HxlR is a helix-turn-helix transcriptional activator from Bacillus subtilis. The site addressed here combined a helical surface and nearby strands, bearing several basic side chains, with a loop rich in proline and valine.

Target sequence: MSRMDDKRFNCEKELTLAVIGGKWKMLILWHLGKEGTKRFNELKTLIPDITQKILVNQLRELEQDMIVHREVYPVVPPKVEYSLTPHGESLMPILEAMYEWGKGYMELIDIDKNVMKESL

Starting minibinder, 72 residues: SVEKLVDKKIKSFENQIKGLPISEEHEKAFSKRKKVIKKAAEEGYFKSIEDFDDSMNLLEEIVIEIIEKANQ

The two are predicted to dock like this:
Amino acid sequence: MSRMDDKRFNCEKELTLAVIGGKWKMLILWHLGKEGTKRFNELKTLIPDITQKILVNQLRELEQDMIVHREVYPVVPPKVEYSLTPHGESLMPILEAMYEWGKGYMELIDIDKNVMKESL
Amino acid sequence: SVEKLVDKKIKSFENQIKGLPISEEHEKAFSKRKKVIKKAAEEGYFKSIEDFDDSMNLLEEIVIEIIEKANQ
Repeated sequence: MSRMDDKRFNCEKELTLAVIGGKWKMLILWHLGKEGTKRFNELKTLIPDITQKILVNQLRELEQDMIVHREVYPVVPPKVEYSLTPHGESLMPILEAMYEWGKGYMELIDIDKNVMKESL
Repeated sequence: SVEKLVDKKIKSFENQIKGLPISEEHEKAFSKRKKVIKKAAEEGYFKSIEDFDDSMNLLEEIVIEIIEKANQ
């Protein structure tokens, strides 16, 4: 069952924001797209301000939205890895465009680059 | 010890779902995962933080599902 079944959207861009929006999902997707497959702890280390509980739920939602693939290997104890699906990979050019636009906007408004914790 | 950390985490999860309506399916899934985790800890199979986190997170996913269903 889709997470979107109970939602209403004014336009397709609003649906996109429901998928990738919020504080953490674009950071997660960026790391998976740029660096490839990761275990949970590796993502937690790359995004140090995220709590474990929030990261578990973010990854769960991204999997439910078919953007992230979760592989559970049948070993003891289980090994779990996260990667982008083909749909998730298709978001990377969009994220790259957002990043480039943000760089230009930073110069337009002459903002202190120290306010950036991590590339979005 | 790993066993103490596992027991602490499991108790925390159990407290989060205490008193919530839990389906037979979720009860079986939680109980089964709990048993696997406790046995792996007793036998020394958790060799890294990554292995520990992966197992705890699999159990937490069941907890999240229980909480979400209870809120419907």

All structures and binding effects described here were computed, and none was measured.

At the start, binder helix 3 supplied most of the interface. Its D51 and D54 formed salt bridges with target R39, its E61 with target R70, and its E68 with target R60. Binder loop residues Y45 and F46 rested on target V76 and P77. Each variant was built on the best design so far, called the reference, and compared with it.

Together, D51E, D53T and E68D left predicted affinity about unchanged. Binder E51 still touched target P77 but lost the salt bridge to R39. Binder T53 kept the hydrogen bond to target N41 and added packing against F40 and N41, while the shorter D68 still reached target R60. The loss and gain may have offset each other, and the starting design remained the reference.

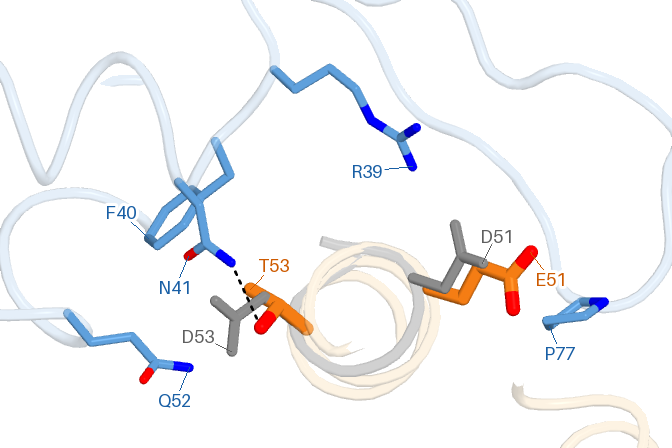
D51E and D53T near target R39, F40, N41 and P77, with old side chains gray, new ones orange and target residues blue. Only one of the repeated predictions is pictured each time, with dashes for its possible hydrogen bonds; the description keeps to bonds found in a majority of the models.

When Y45K, M56L and I64V were applied, binding was predicted to weaken. Binder K45 only grazed the target loop where tyrosine had packed on V76, and binder V64 traded target V56 and R60 for target N57. Binder position 56 had no lasting contact in either form. Poorer nonpolar packing was a plausible cause, and the set was dropped.

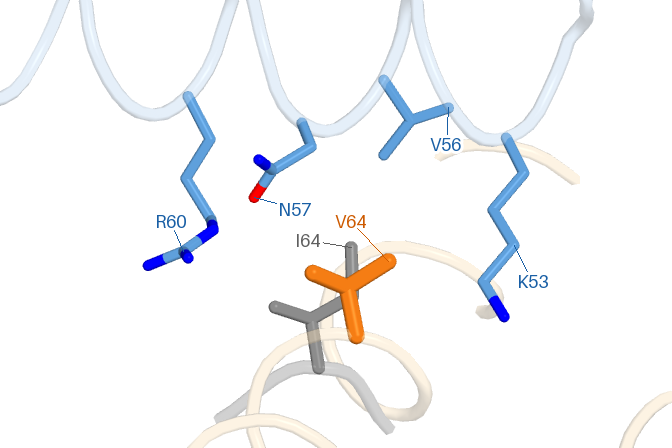
I64V beside target K53, V56, N57 and R60.

Y45K and I64V, without M56L, appeared slightly detrimental to modelled binding. Binder K45 again hardly reached the target loop, while V64 kept target R60 but lost V56. In both variants, binder E68 came close to the like-charged target E61. The milder setback suggested that M56L had carried an indirect cost, but this pair was also discarded.

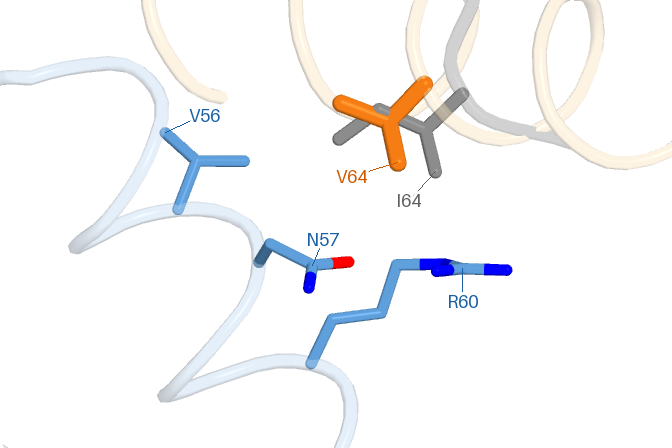
I64V with target V56, N57 and R60.

L58I with E60Q was predicted to make the design bind much as before. Binder I58 retained target P78 and V80 but no longer reached V72, and Q60 settled against target V56, which the glutamate had only brushed. Elsewhere, binder A40 gained target P77 and binder N57 lost its hydrogen bond to target Q52. Neither substitution was kept.

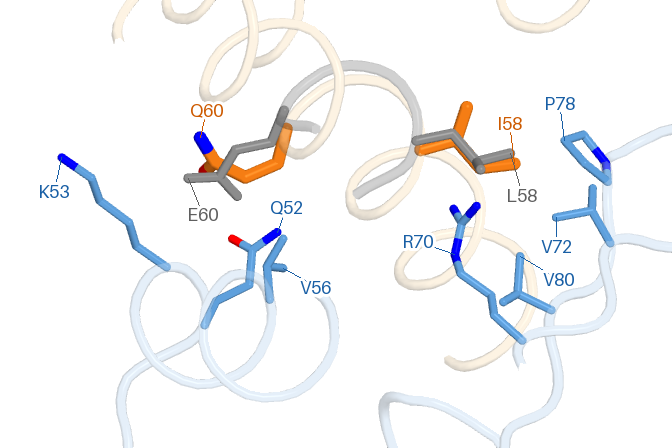
L58I and E60Q among target V56, V72, P78 and V80.

The P21K and E60F variant seemed, in the model, to bind about as strongly as the reference. Binder position 21 made no stable contact, whereas the F60 ring lay across target Q52, K53 and V56. Binder L58 lost target V72 and V80, however, and binder N57 lost target V56, perhaps cancelling the added packing. The reference stood.

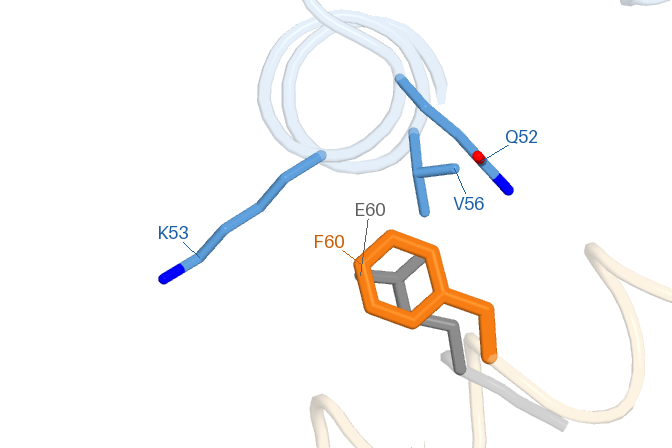
E60F next to target Q52, K53 and V56.

Upon S23P, A41G and E60F, the complex was predicted to form slightly more readily. Binder F60 packed against target K53 and V56, as an aromatic ring can against a valine and the carbon chain of a lysine. Binder positions 23 and 41 had no consistent target contact. Since E60F had just been part of a neutral pair, the gain could not be assigned to it alone. All three substitutions entered the reference.

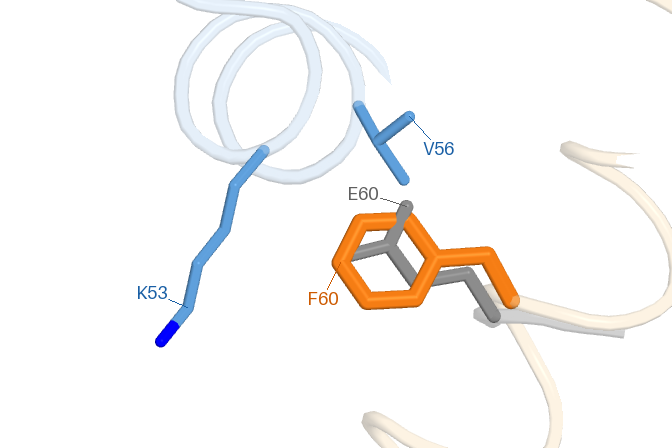
E60F with target K53 and V56.

R33N, D51E and I64D together raised predicted affinity. Binder I64 had packed on target V56 and R60, whereas D64 formed salt bridges with both K53 and R60, suggesting that an acid suited this basic patch. Binder N33, like the arginine, only skimmed target P78, and E51 largely withdrew from target R39 and P77. Binder V36 and I37 of helix 2 also came onto the target loop, although hydrogen bonds to target N41 and V80 were lost. No substitution was isolated, and the set became the new reference.

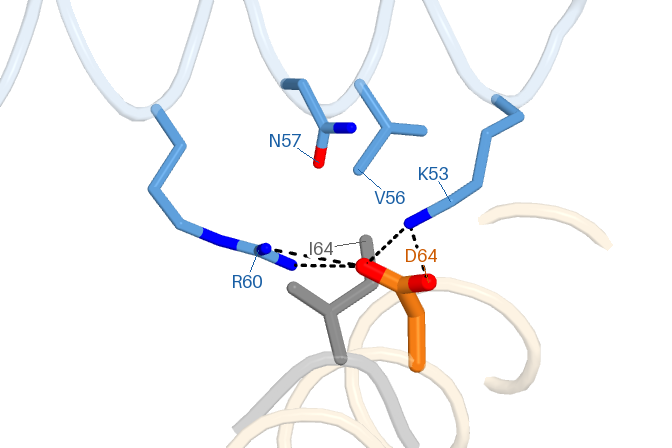
I64D among target K53, V56, N57 and R60.

With A40L, Y45M and N57Q applied, binding was expected to weaken greatly. Binder Q57 preserved the contacts with target F40 and Q52, but M45 lost the tyrosine's hold on target V76. Binder L40 covered target V76 as well as P77, while V36 and I37 of the binder came off that loop. The bulkier leucine may have propped helix 2 away. The variant was set aside.

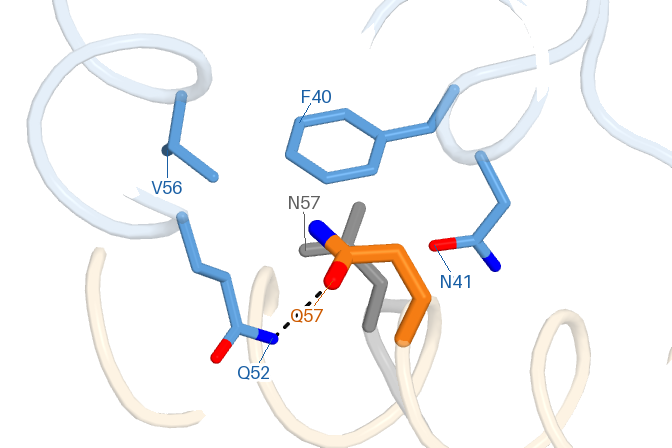
N57Q near target F40, N41, Q52 and V56.

N33V, D54F and D64L appeared severely detrimental to predicted binding and were rejected. The binder could no longer be placed reliably, so new contacts could not be interpreted. In the reference, binder D54 paired with target R39 and hydrogen-bonded to the N41 backbone, and binder D64 bridged target K53 and R60. Nonpolar side chains could make none of these bonds, a likely reason for the decline.

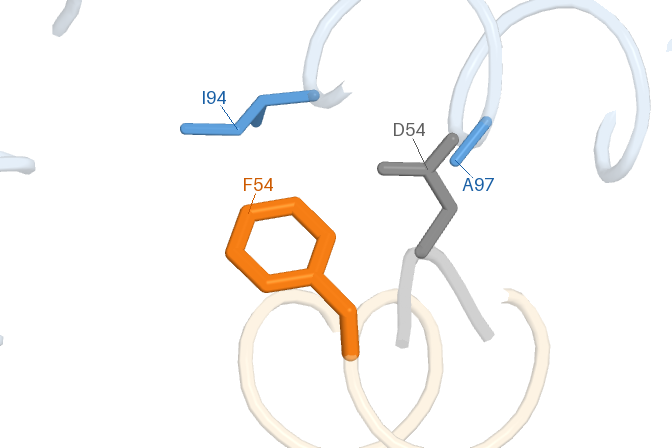
D54F with target I94 and A97, the old binder laid onto the new pose.

Y45A, F46E and F60L made the design bind far worse by prediction, leaving its position uncertain. The set removed three binder rings: Y45 from target V76, F46 from target P77, and F60 from target Q52, K53 and V56. A glutamate was probably a poor partner for the nonpolar loop, though the individual costs were unresolved. None was retained.

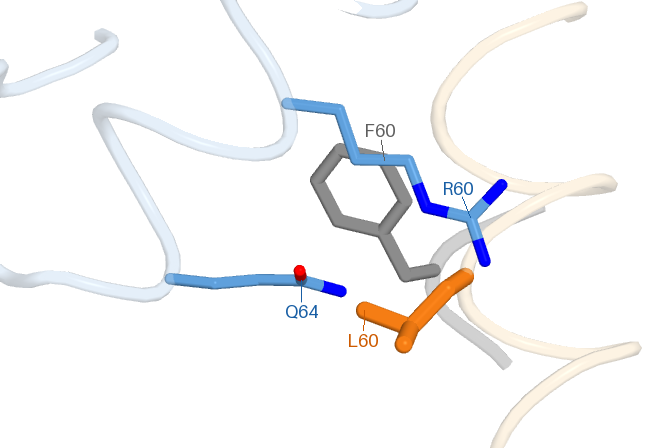
F60L with target R60 and Q64, the old binder superimposed on the new pose.

The Y45I and N57L variant was modelled as binding less strongly than the reference. Binder I45 touched target V76 and P77, and L57 packed against target F40, V80 and Y82, but the asparagine's hydrogen bond to target Q52 was gone. Binder D54 also lost its bond to the target N41 backbone, and helix 2 lost some loop contact. The extra nonpolar packing apparently did not compensate, and the pair was dropped.

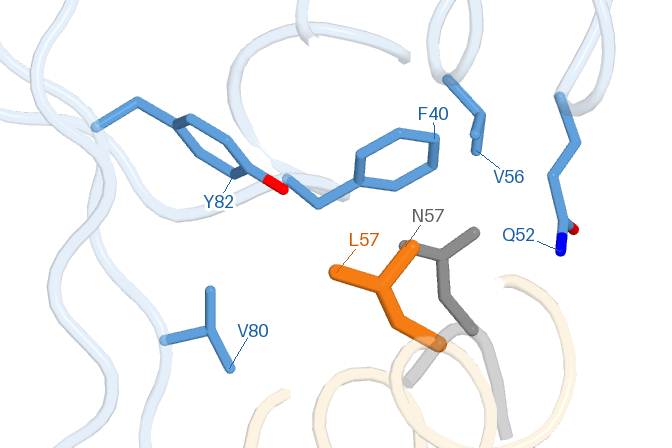
N57L among target F40, Q52, V80 and Y82.

Upon E50H, D54Q and E61V, the complex was predicted to form far less readily, and no dependable arrangement emerged. Binder E50 had been marginal to the interface, but D54 had paired with target R39, and binder E61 had made a salt bridge to target R70 and a hydrogen bond to Y82. Removing those charges from a basic site probably explained the result. The reference was unchanged.

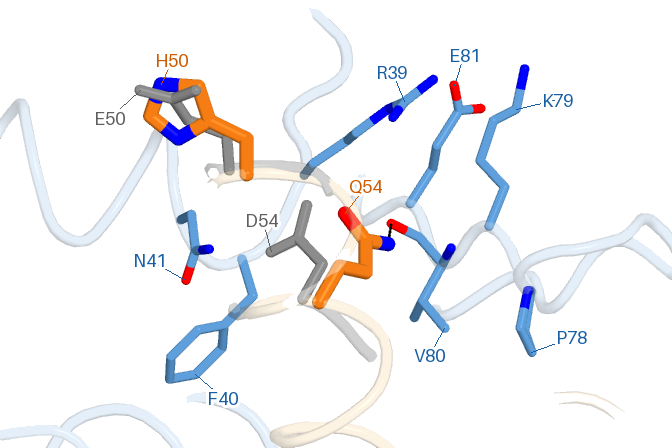
D54Q and E50H near target R39, F40, N41 and V80.

E50D and F60Y kept computed affinity about level. Binder D50 gained a hydrogen bond to target N41, which the glutamate had scarcely reached, and Y60 covered target Q52, K53 and V56 just as phenylalanine had. Either ring seemed acceptable there, but the substitutions were not carried forward.

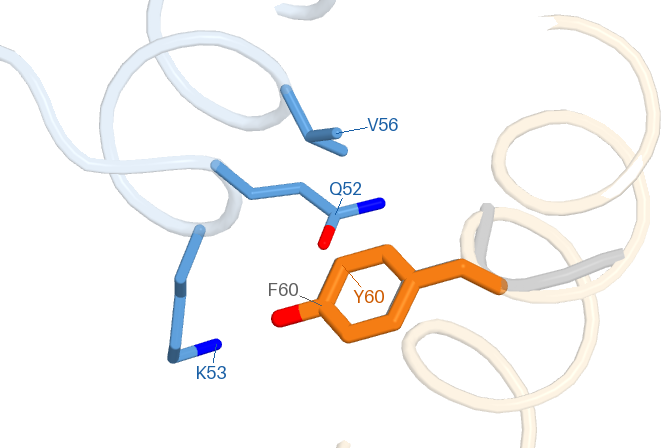
F60Y beside target Q52, K53 and V56.

When V36L and E61M were introduced, the modelled interaction weakened. Binder M61 still lay against target V56 and R70, but without the salt bridge to R70 or the hydrogen bonds to R60 and Y82. Binder L36 kept target P78 and exchanged V76 for P74. The missing polar bonds were the likelier cause, since methionine offered similar reach without charge. The variant was not adopted.

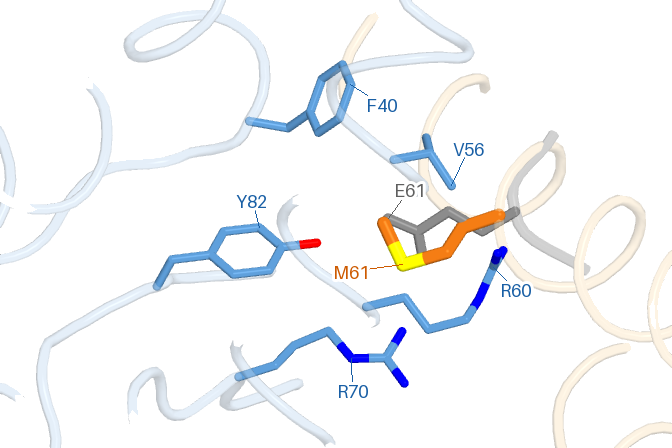
E61M among target V56, R60, R70 and Y82.

F46I, D54I and S55M appeared highly detrimental to computed binding, with no trustworthy placement of the binder. Isoleucine at binder position 54 could not reproduce the aspartate's salt bridge to target R39. The set also removed the binder ring on target P77 and enlarged a serine that had only bordered target P77 and P78, so the cause may have been shared. All three were discarded.

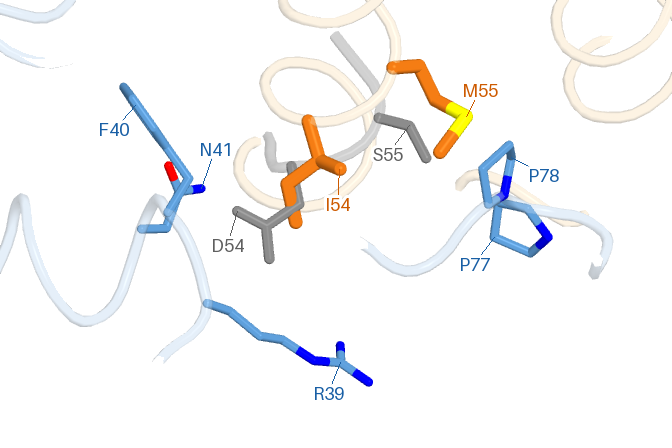
D54I and S55M near target R39, N41, P77 and P78.

D54L with F60N was predicted to make the design bind far worse, and the modelled complex was again unreliable. Leucine resembled binder D54 in shape but had no charge to offer target R39. Asparagine, in turn, lacked the broad face that binder F60 had laid on target Q52, K53 and V56. Either loss could have mattered, and the reference stayed.

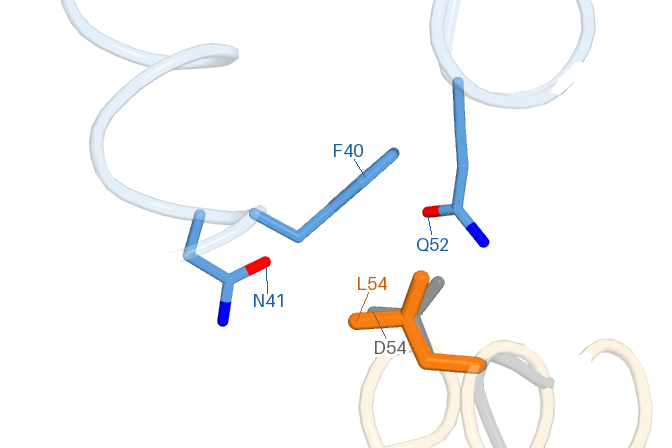
D54L with target F40, N41 and Q52, the old binder overlaid on the new pose.

The D54Y, N57Y and L58V variant seemed, by prediction, to bind much less strongly than the reference and was rejected. Its geometry was too uncertain to read. Two large rings replaced small binder side chains that had bonded to target R39, N41 and Q52, and valine shortened the residue facing target P78 and V80. Crowding and lost polar bonds were both plausible explanations.

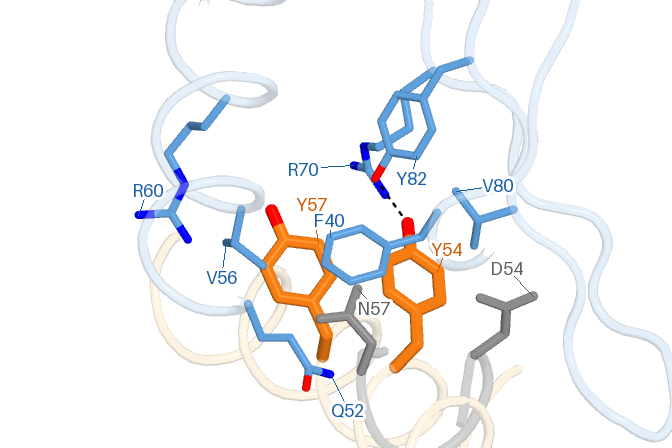
D54Y and N57Y among target F40, Q52, V56, V80 and Y82.

Upon S31E and V36L, the complex was expected to form slightly more readily. Binder position 31 had no persistent contact before or after. Binder L36 lay on target P74 and P78 in place of V76 and P78, while binder A40 picked up target V76 and E51 formed a salt bridge with target R39. Both substitutions were kept. Their separate effects were unknown, but the result pointed to E61M as the liability when it had accompanied V36L.

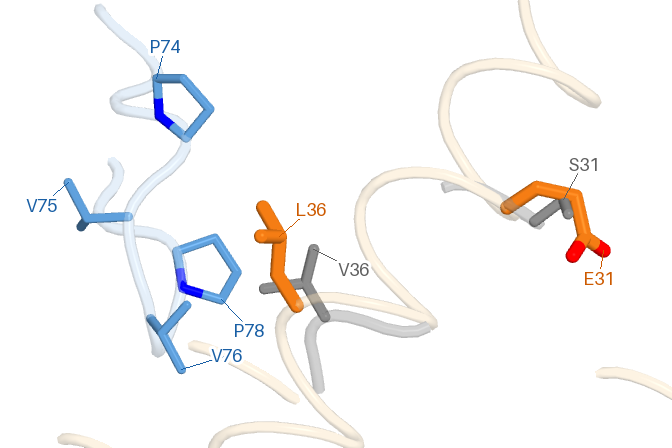
V36L and S31E with target P74, V75, V76 and P78.

That variant was the best design overall, with a confidently modelled interface and far better predicted binding than the start. It carried S23P, S31E, R33N, V36L, A41G, D51E, E60F and I64D.

Final sequence: SVEKLVDKKIKSFENQIKGLPIPEEHEKAFEKNKKLIKKAGEEGYFKSIEEFDDSMNLLFEIVDEIIEKANQ

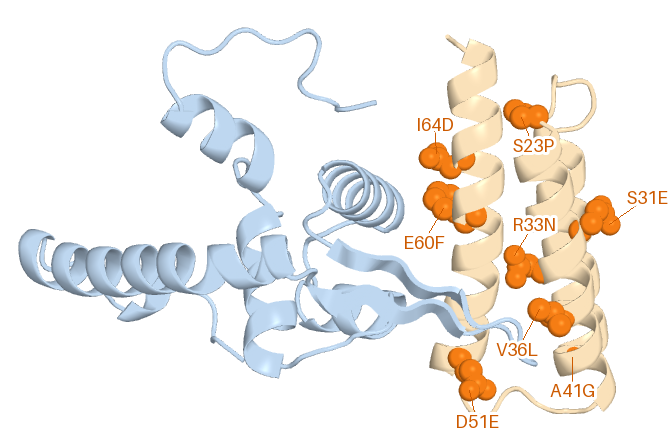
The whole final complex, with the target pale blue, the binder pale orange and side chains that differ from the start shown as orange spheres.

The predictions favored a binder that presented acids along helix 3 to the target's basic residues: D54 for target R39, E61 for target R70 and the neighbouring Y82, and D64 between target K53 and R60. Binder E51 and E68 added salt bridges to target R39 and K53. Among these charges, the favored binder residues were asparagine at 57 to hydrogen-bond with target Q52, leucine or isoleucine at 58 against target P78 and V80, and phenylalanine or tyrosine at 60 over target Q52, K53 and V56. The target loop from P74 to P78 was best served by nonpolar cover from binder L36, I37 and a small A40, together with the rings of Y45 and F46.

The predictions most consistently disfavored replacing binder D54, as every variant that did so fared far worse. Variants that removed the charge at binder E61, or replaced binder Y45 or N57, also all lost ground. These substitutions always came with others, so their individual costs remained inferences, but the pattern argued against trading a paired acid or a hydrogen-bonded amide for extra hydrophobic bulk.